# Fitting a minibinder to a phage receiver domain

A tryptophan sits on a helix of our target, with nonpolar side chains nearby and a strand whose backbone is open to hydrogen bonding. The protein is a cyclic-phosphate processing Receiver domain-containing protein from unclassified Caudoviricetes.

The target sequence, possibly one domain of that protein: MKIWVDDERPMPWTDGIRDITRIHATTSEEAIQWLEAWRRNNAQRDRPLGYMVDEVSLDHDLGGDDTGMKVLDWMIEHEVWPQELTIHTSNPPARKQMLAAANAEAPEWVNISVIYDHLKKEDSE

The starting minibinder, 66 residues long: MDLIERFIARVKEKIPHFEVKITEEGDWITIEILNLRTGRVYRMEVPKSRFEEFLDFILNFLELQQ

Here is the predicted structure of the unmutated complex.
């Protein structure tokens, strides 16, 4: 299962990956509720049935005061982690902060990476 | 009986202010759920072979949205 957390941008198209459930969450609250629903469901079953959280991908700025850091903080507090955590924000201070927090708190088996949005048109003025 | 029809019926019975649209395309199921009270839309794409595994998970999520 892949969760894309972004208030504006849709999940990027990825050819050849067709056997993974894809969820687009537009707020930190929605993302947390998907992870909570997964945790509750998973506690009654062994994880090997293929509804592991394969990836969570976080933007930081989710509109208003809402942030992807709230999702990361929830994951740290409740010890809920995907196999892969990606940070796709174009906000450099937030990206650095989120990356540092994730690297400090995540179990060693979690793959942590950054996705750069180098295709932003505003940057090519 | 079709699992998709059972899922839609369960949502209508338990969470009637949610409208569910399911589109099947080859091996995929696209689920769009509209909360009529808030106007929020939930979107997911589920492999058809895994839809039964995700039924209770999706229902649990929707109940949290009330």
């Amino acid at each position: 299962m892949k969760i894309w957390v972004d208030d504006e941008r849709p999940m990027p198209w990825t050819d050849g990956i067709r056997d993974i459930t894809r969820i687009h969450a537009t707020t930190s609250e929605e993302a947390i509720q998907w992870l909570e629903a997964w945790r509750r469901n998973n506690a009654q079953r062994d994880r090997p049935l293929g509804y592991m959280v394969d990836e969570v991908s976080l933007d930081h700025d989710l509109g208003g005061d809402d942030t992807g850091m709230k999702v990361l903080d929830w994951m740290i507090e409740h010890e809920v982690w995907p196999q892969e955590l990606t940070i796709h924000t174009s906000n450099p201070p937030a990206r650095k902060q989120m990356l540092a927090a994730a690297n400090a708190e995540a179990p060693e088996w979690v793959n942590i990476s950054v996705i750069y949005d180098h295709l932003k048109k505003e940057d090519s003025e | 009986m079709d699992l998709i029809e059972r899922f839609i019926a369960r949502v209508k019975e338990k969470i009637p202010h949610f409208e569910v649209k399911i589109t099947e395309e080859g091996d995929w199921i696209t689920i769009e759920i509209l909360n009529l009270r808030t106007g929020r839309v939930y979107r997911m794409e589920v492999p058809k072979s895994r839809f039964e595994e995700f039924l209770d998970f999706i229902l649990n999520f929707l109940e949290l949205q009330q």

The binder pairs its third strand with the target's backbone at Arg22 and lays its second helix against that tryptophan, Trp34. Each mutant applies script-chosen edits to the running best, initially this starting binder. Nothing here is measured: structures and binding effects alike are computational predictions.

## The helix face and the paired strand

Y42L/F54M: keep or toss? Toss; predicted binding worsens. On the binder's third strand, Leu42 touches target Glu30 as the tyrosine does. On its second helix, Met54 retains the target's Thr21 and Tyr51 but loses Met1. A flexible chain may fill this spot less well than a ring, though either edit could be responsible.

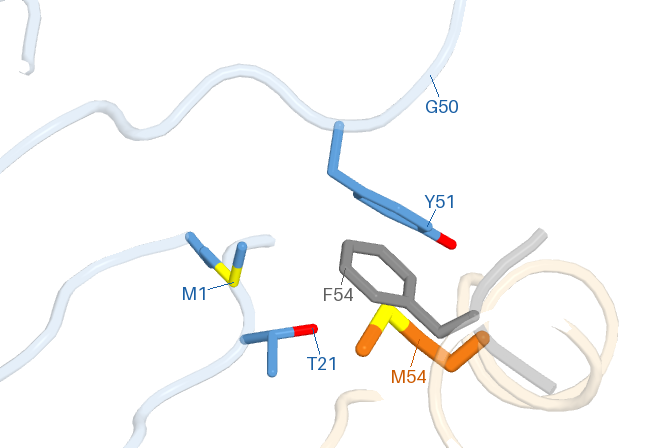
F54M beside target Met1, Thr21, Gly50 and Tyr51, with the old side chain gray, the new one orange and target residues blue. Dashes in these pictures mark polar contacts in a single prediction; the text goes by what most predictions agree on, which may be fewer bonds.

Does F61E raise binding? No, it is predicted to lower it sharply. The binder's helical Phe61 rests against target Glu30, Gln33 and Trp34, while the mutant has no reliable placement. Glutamate probably costs nonpolar contact and brings a negative charge close to that of Glu30.

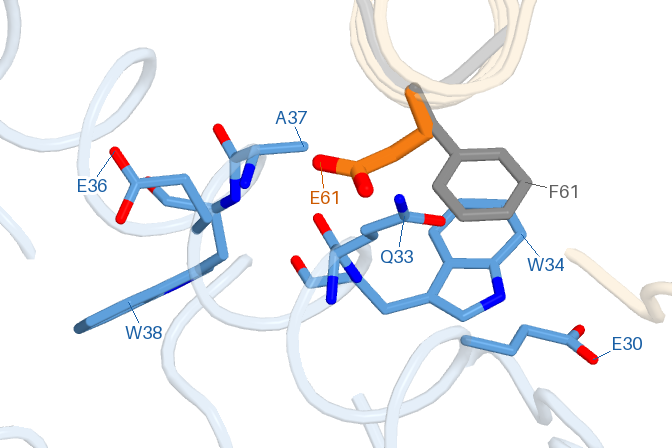
F61E laid onto the earlier design's pose, near target Glu30, Gln33 and Trp34.

Does E45D/R50L/F54R damage binding? It does; modelled binding suffers. The binder's shorter Asp45 keeps the backbone hydrogen bond to target Arg22 but loses the salt bridge. Its loop residue Leu50 settles against target Asp19 and Ile20, while its Arg54 trades the ring's contacts for a hydrogen bond to target Thr21 and contact with Trp38. Both the lost salt bridge and the lost ring are plausible causes.

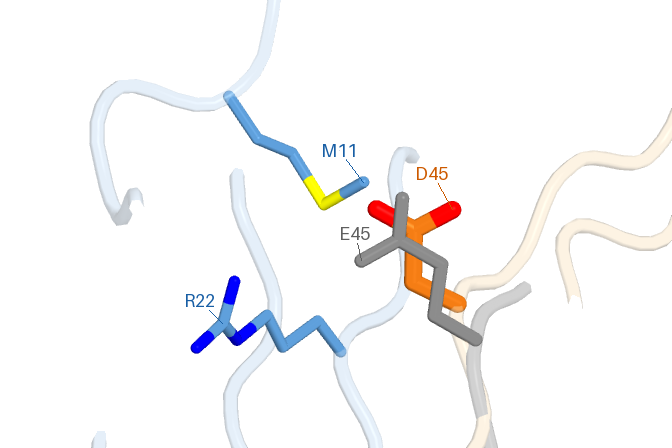
E45D with target Met11 and Arg22.

Is D27N/M44I/E45Y one to keep? Yes; predicted binding improves, and it becomes the running best. On the binder's third strand, Ile44 retains target Trp34 and adds Ile23. Its neighbour Tyr45 gives up the salt bridge but keeps the backbone bond, laying its ring against target Trp13 and Arg22. Binder loop position 27 makes no lasting contact either way. Broader packing along the strand may explain the gain, but no edit is isolated.

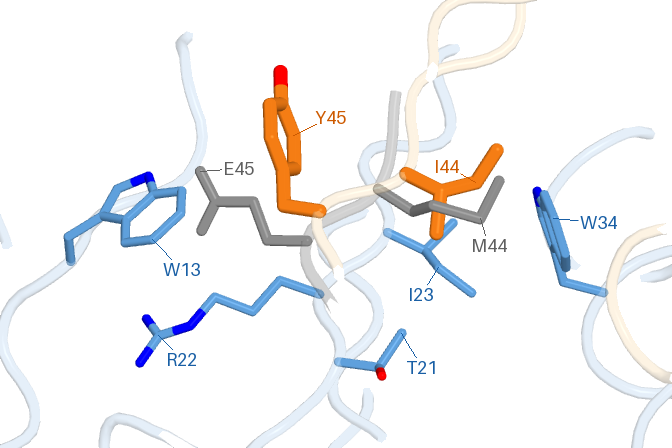
E45Y and M44I among target Trp13, Thr21, Arg22, Ile23 and Trp34.

Does I44W/V46T/F54N strengthen binding? It doesn't; computed binding falls steeply, and no dependable complex emerges. Tryptophan may be too large for the space binder Ile44 occupies by target Ile23 and Trp34. The other edits add polarity near target Thr21, at binder strand position 46 and helix position 54, so the blame cannot be divided.

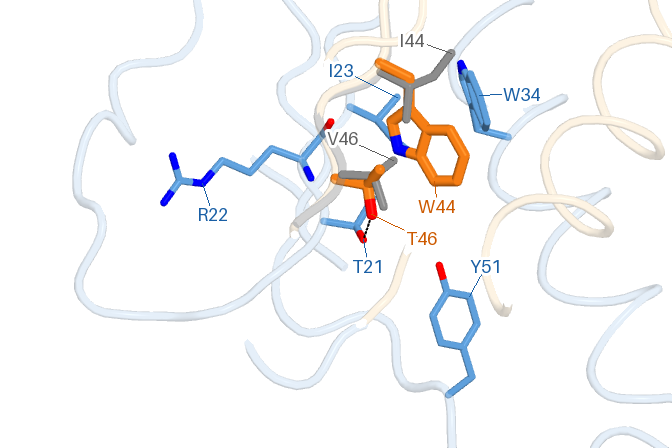
I44W and V46T near target Thr21, Ile23 and Trp34.

Does V46S/F54V/F61I hurt binding? Yes, predicted binding suffers badly. In the running best, Val46 grazes target Thr21, Phe54 meets target Thr21 and Leu49, and Phe61 covers target Gln33, Trp34 and Ala37. The mutant's position is too uncertain to read contacts from, but shrinking all three side chains plausibly removes too much nonpolar surface.

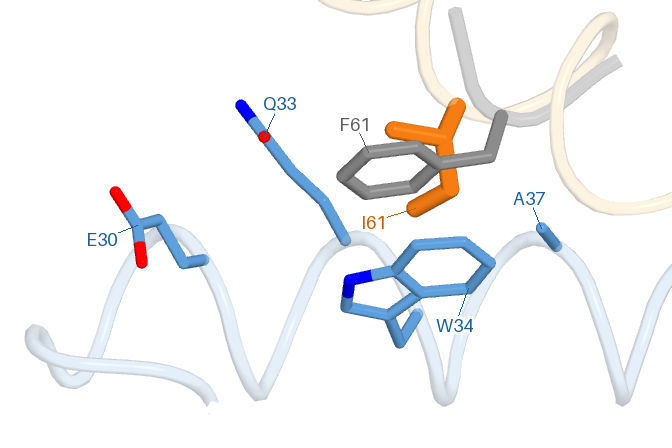
F61I with target Glu30, Gln33, Trp34 and Ala37.

F57L: keep or toss? Either; predicted binding is about the same, so the running best stands. On the binder's helix, leucine holds the target's Met1, Ala37 and Trp38 but lets go of Trp34, Asn41 and Leu49. Binder Ile58 now reaches target Trp34, which may help compensate.

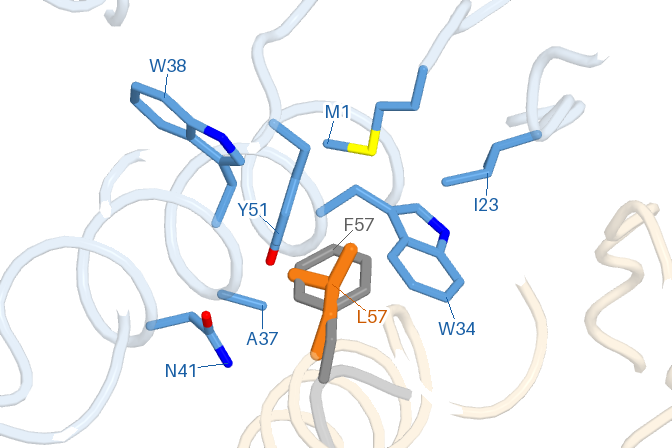
F57L among target Met1, Trp34, Ala37, Trp38 and Asn41.

## The ends of the third strand

Does P47I/R50Q/L64I raise binding? No, it is expected to lower it. Replacing the binder's strand residue Pro47 loses its contact with target Thr21. In the loop, Gln50 hydrogen bonds to that threonine, whereas Arg50 bonds to the backbone of target Asp19. The binder's helical Ile64 still meets target Ala37 and Arg40. Proline's rigidity or the arginine's bond may matter, but this mutant cannot separate them.

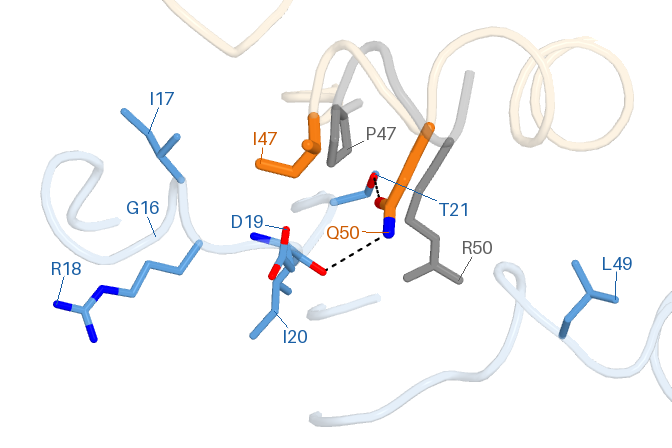
P47I and R50Q beside target Asp19, Ile20 and Thr21.

Does Y42S damage binding? It doesn't; modelled binding improves, and the edit joins the running best. Where the binder's tyrosine leans against target Glu30, serine forms a hydrogen bond with it. A small hydroxyl donor seems to suit this acidic neighbour better than a bulky ring. Binder Ile44 also gains contact with target Thr21.

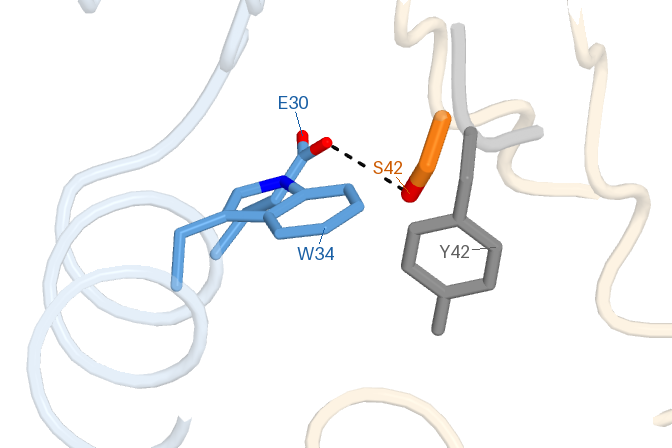
Y42S with target Glu30 and Trp34.

## Along the second helix

Should F54Q/F57L stay or go? Go; predicted binding worsens. Binder Gln54 retains target Thr21 but loses Leu49, and binder Leu57 reaches only the target's Trp34, Ala37 and Trp38, leaving Met1 among others. Since F57L alone is neutral in an earlier background, suspicion falls on the polar glutamine, or on removing both rings together.

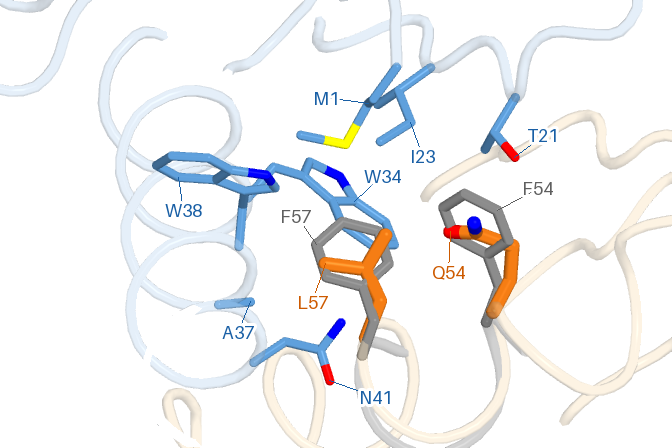
F57L and F54Q near target Met1, Thr21, Trp34, Ala37 and Trp38.

Does D56P/F57L raise binding? It does in the prediction, and both edits enter the running best. Binder Leu57 keeps the target's Met1, Trp34, Ala37 and Trp38 while shedding Ile23, Asn41 and Leu49. Ile33, on the binder's second strand, gains target Trp34. Pro56, like the aspartate it replaces, only brushes target Asn41. Proline might adjust the helix to suit leucine, but the contacts do not clearly explain the gain.

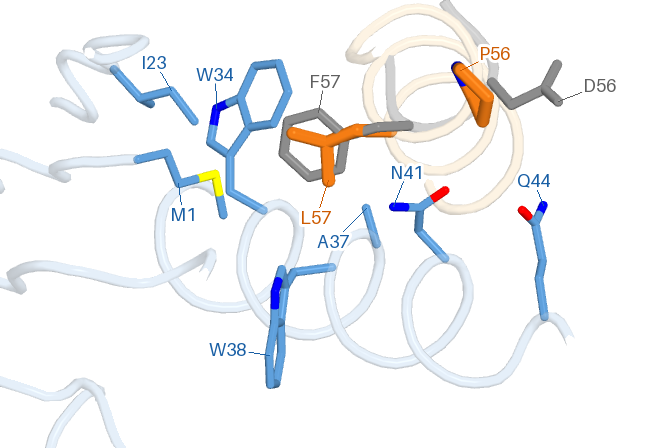
F57L and D56P near target Met1, Trp34, Ala37, Trp38 and Asn41.

Does R40K/F54Q/E63R harm binding? It does; computed binding suffers greatly. Binder positions 40 and 63 have little or no contact before or after. Binder Gln54, however, loses target Met1 and scarcely reaches Thr21, and the binder's Trp28 and Tyr45 both leave target Trp13. This again suggests that position 54 needs its ring, although the other edits may contribute.

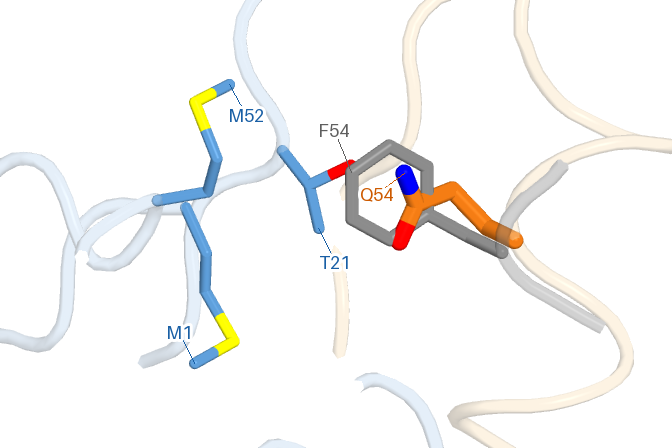
F54Q with target Met1, Thr21 and Met52.

## The charged rim and the nonpolar centre

D2S/S49R: keep or toss? Either; predicted binding hardly moves, and neither edit is carried forward. Position 2, on the binder's first helix, makes no steady contact. In its loop, Arg49 turns serine's glancing contact with target Asp19 into a salt bridge. Competition from water may leave that pairing worth little.

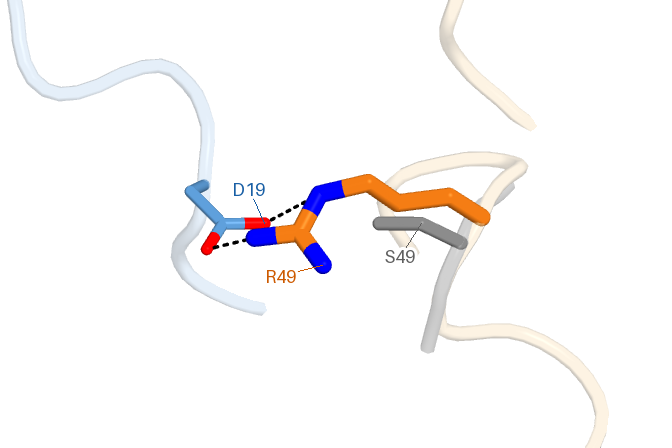
S49R beside target Asp19.

Does W28D/S49R increase binding? No, modelled binding is flat, and the running best is unchanged. On the binder's second strand, Trp28 lies against target Trp13, Ile20 and Arg22. Aspartate swaps that packing for a salt bridge to Arg22, while binder Arg49 again pairs with target Asp19. The charge pairs may roughly offset the lost aromatic surface.

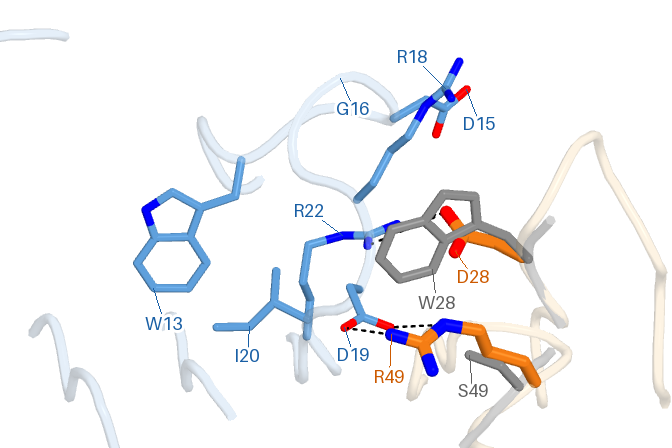
W28D and S49R near target Trp13, Asp19, Ile20 and Arg22.

Does I44M/L57F damage binding? Yes, it is predicted to. Both binder positions revert to their starting residues: Met44 keeps the target's Thr21, Ile23 and Trp34, and Phe57 even adds target Ile23 to leucine's contacts. The contacts do not account for the decline. The branched side chains may simply fit this version of the binder with less strain.

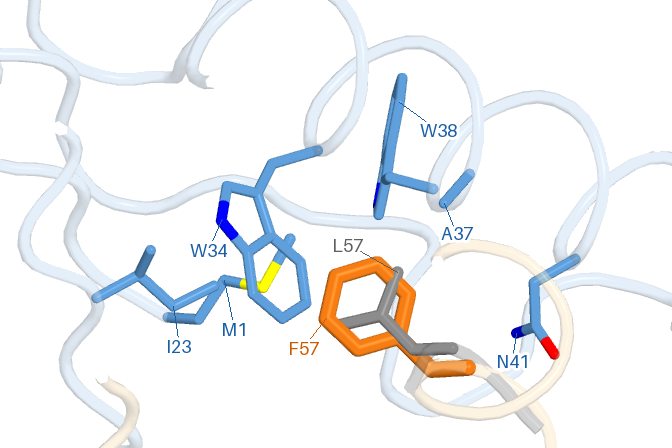
L57F among target Met1, Ile23, Trp34, Ala37 and Trp38.

S49R alone: keep or toss? Either; computed binding is essentially unaffected, so the running best retains serine. The arginine forms its salt bridge with target Asp19, and with no other edit present, the bridge appears to bring no net benefit.

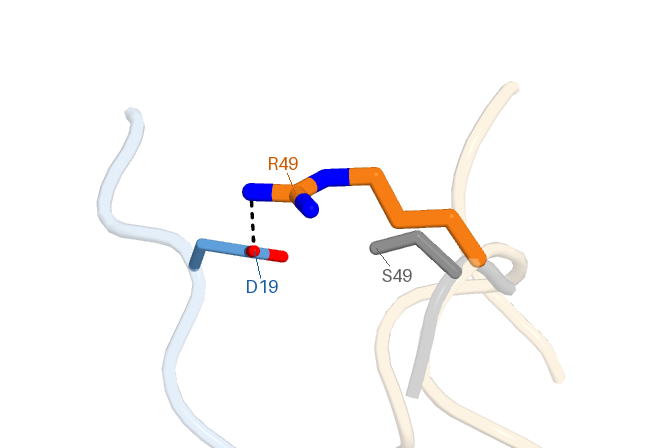
S49R with target Asp19.

## What this surface wants

The overall best design carries D27N/Y42S/M44I/E45Y/D56P/F57L. Its interface is confidently modelled, and it is predicted to bind far better than the start.

Its sequence: MDLIERFIARVKEKIPHFEVKITEEGNWITIEILNLRTGRVSRIYVPKSRFEEFLPLILNFLELQQ

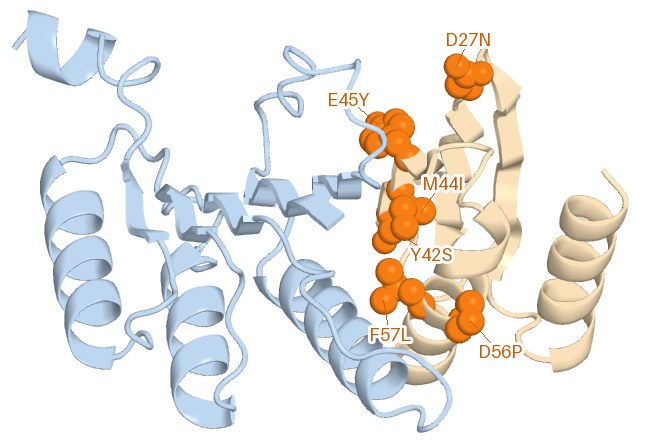
The whole final complex, with the target pale blue, the binder pale orange and side chains that differ from the start as orange spheres.

The predictions favor a binder strand that hydrogen bonds to the target's backbone at Arg22 and His24. Along it, they favor a small donor, Ser42, facing target Glu30. They also favor the combination of branched Ile44 against target Ile23 and Trp34 with aromatic Tyr45 over target Trp13 and Arg22. The binder's Pro47 and Arg50 seem worth retaining, though neither is changed alone.

On the binder's helix, the favored arrangement is Phe54 against target Met1 and Thr21, Phe61 against target Trp34, and a nonpolar residue at 57, preferably leucine accompanied by Pro56. Every mutant lacking Phe54 fares worse, although each carries other edits too.

The predictions argue against a negative charge at binder position 61 and, less certainly, against polar or smaller residues at 54 and great bulk at 44. Extra salt bridges at the rim offer little expected gain, so the priority is a close nonpolar fit around the target's Trp34.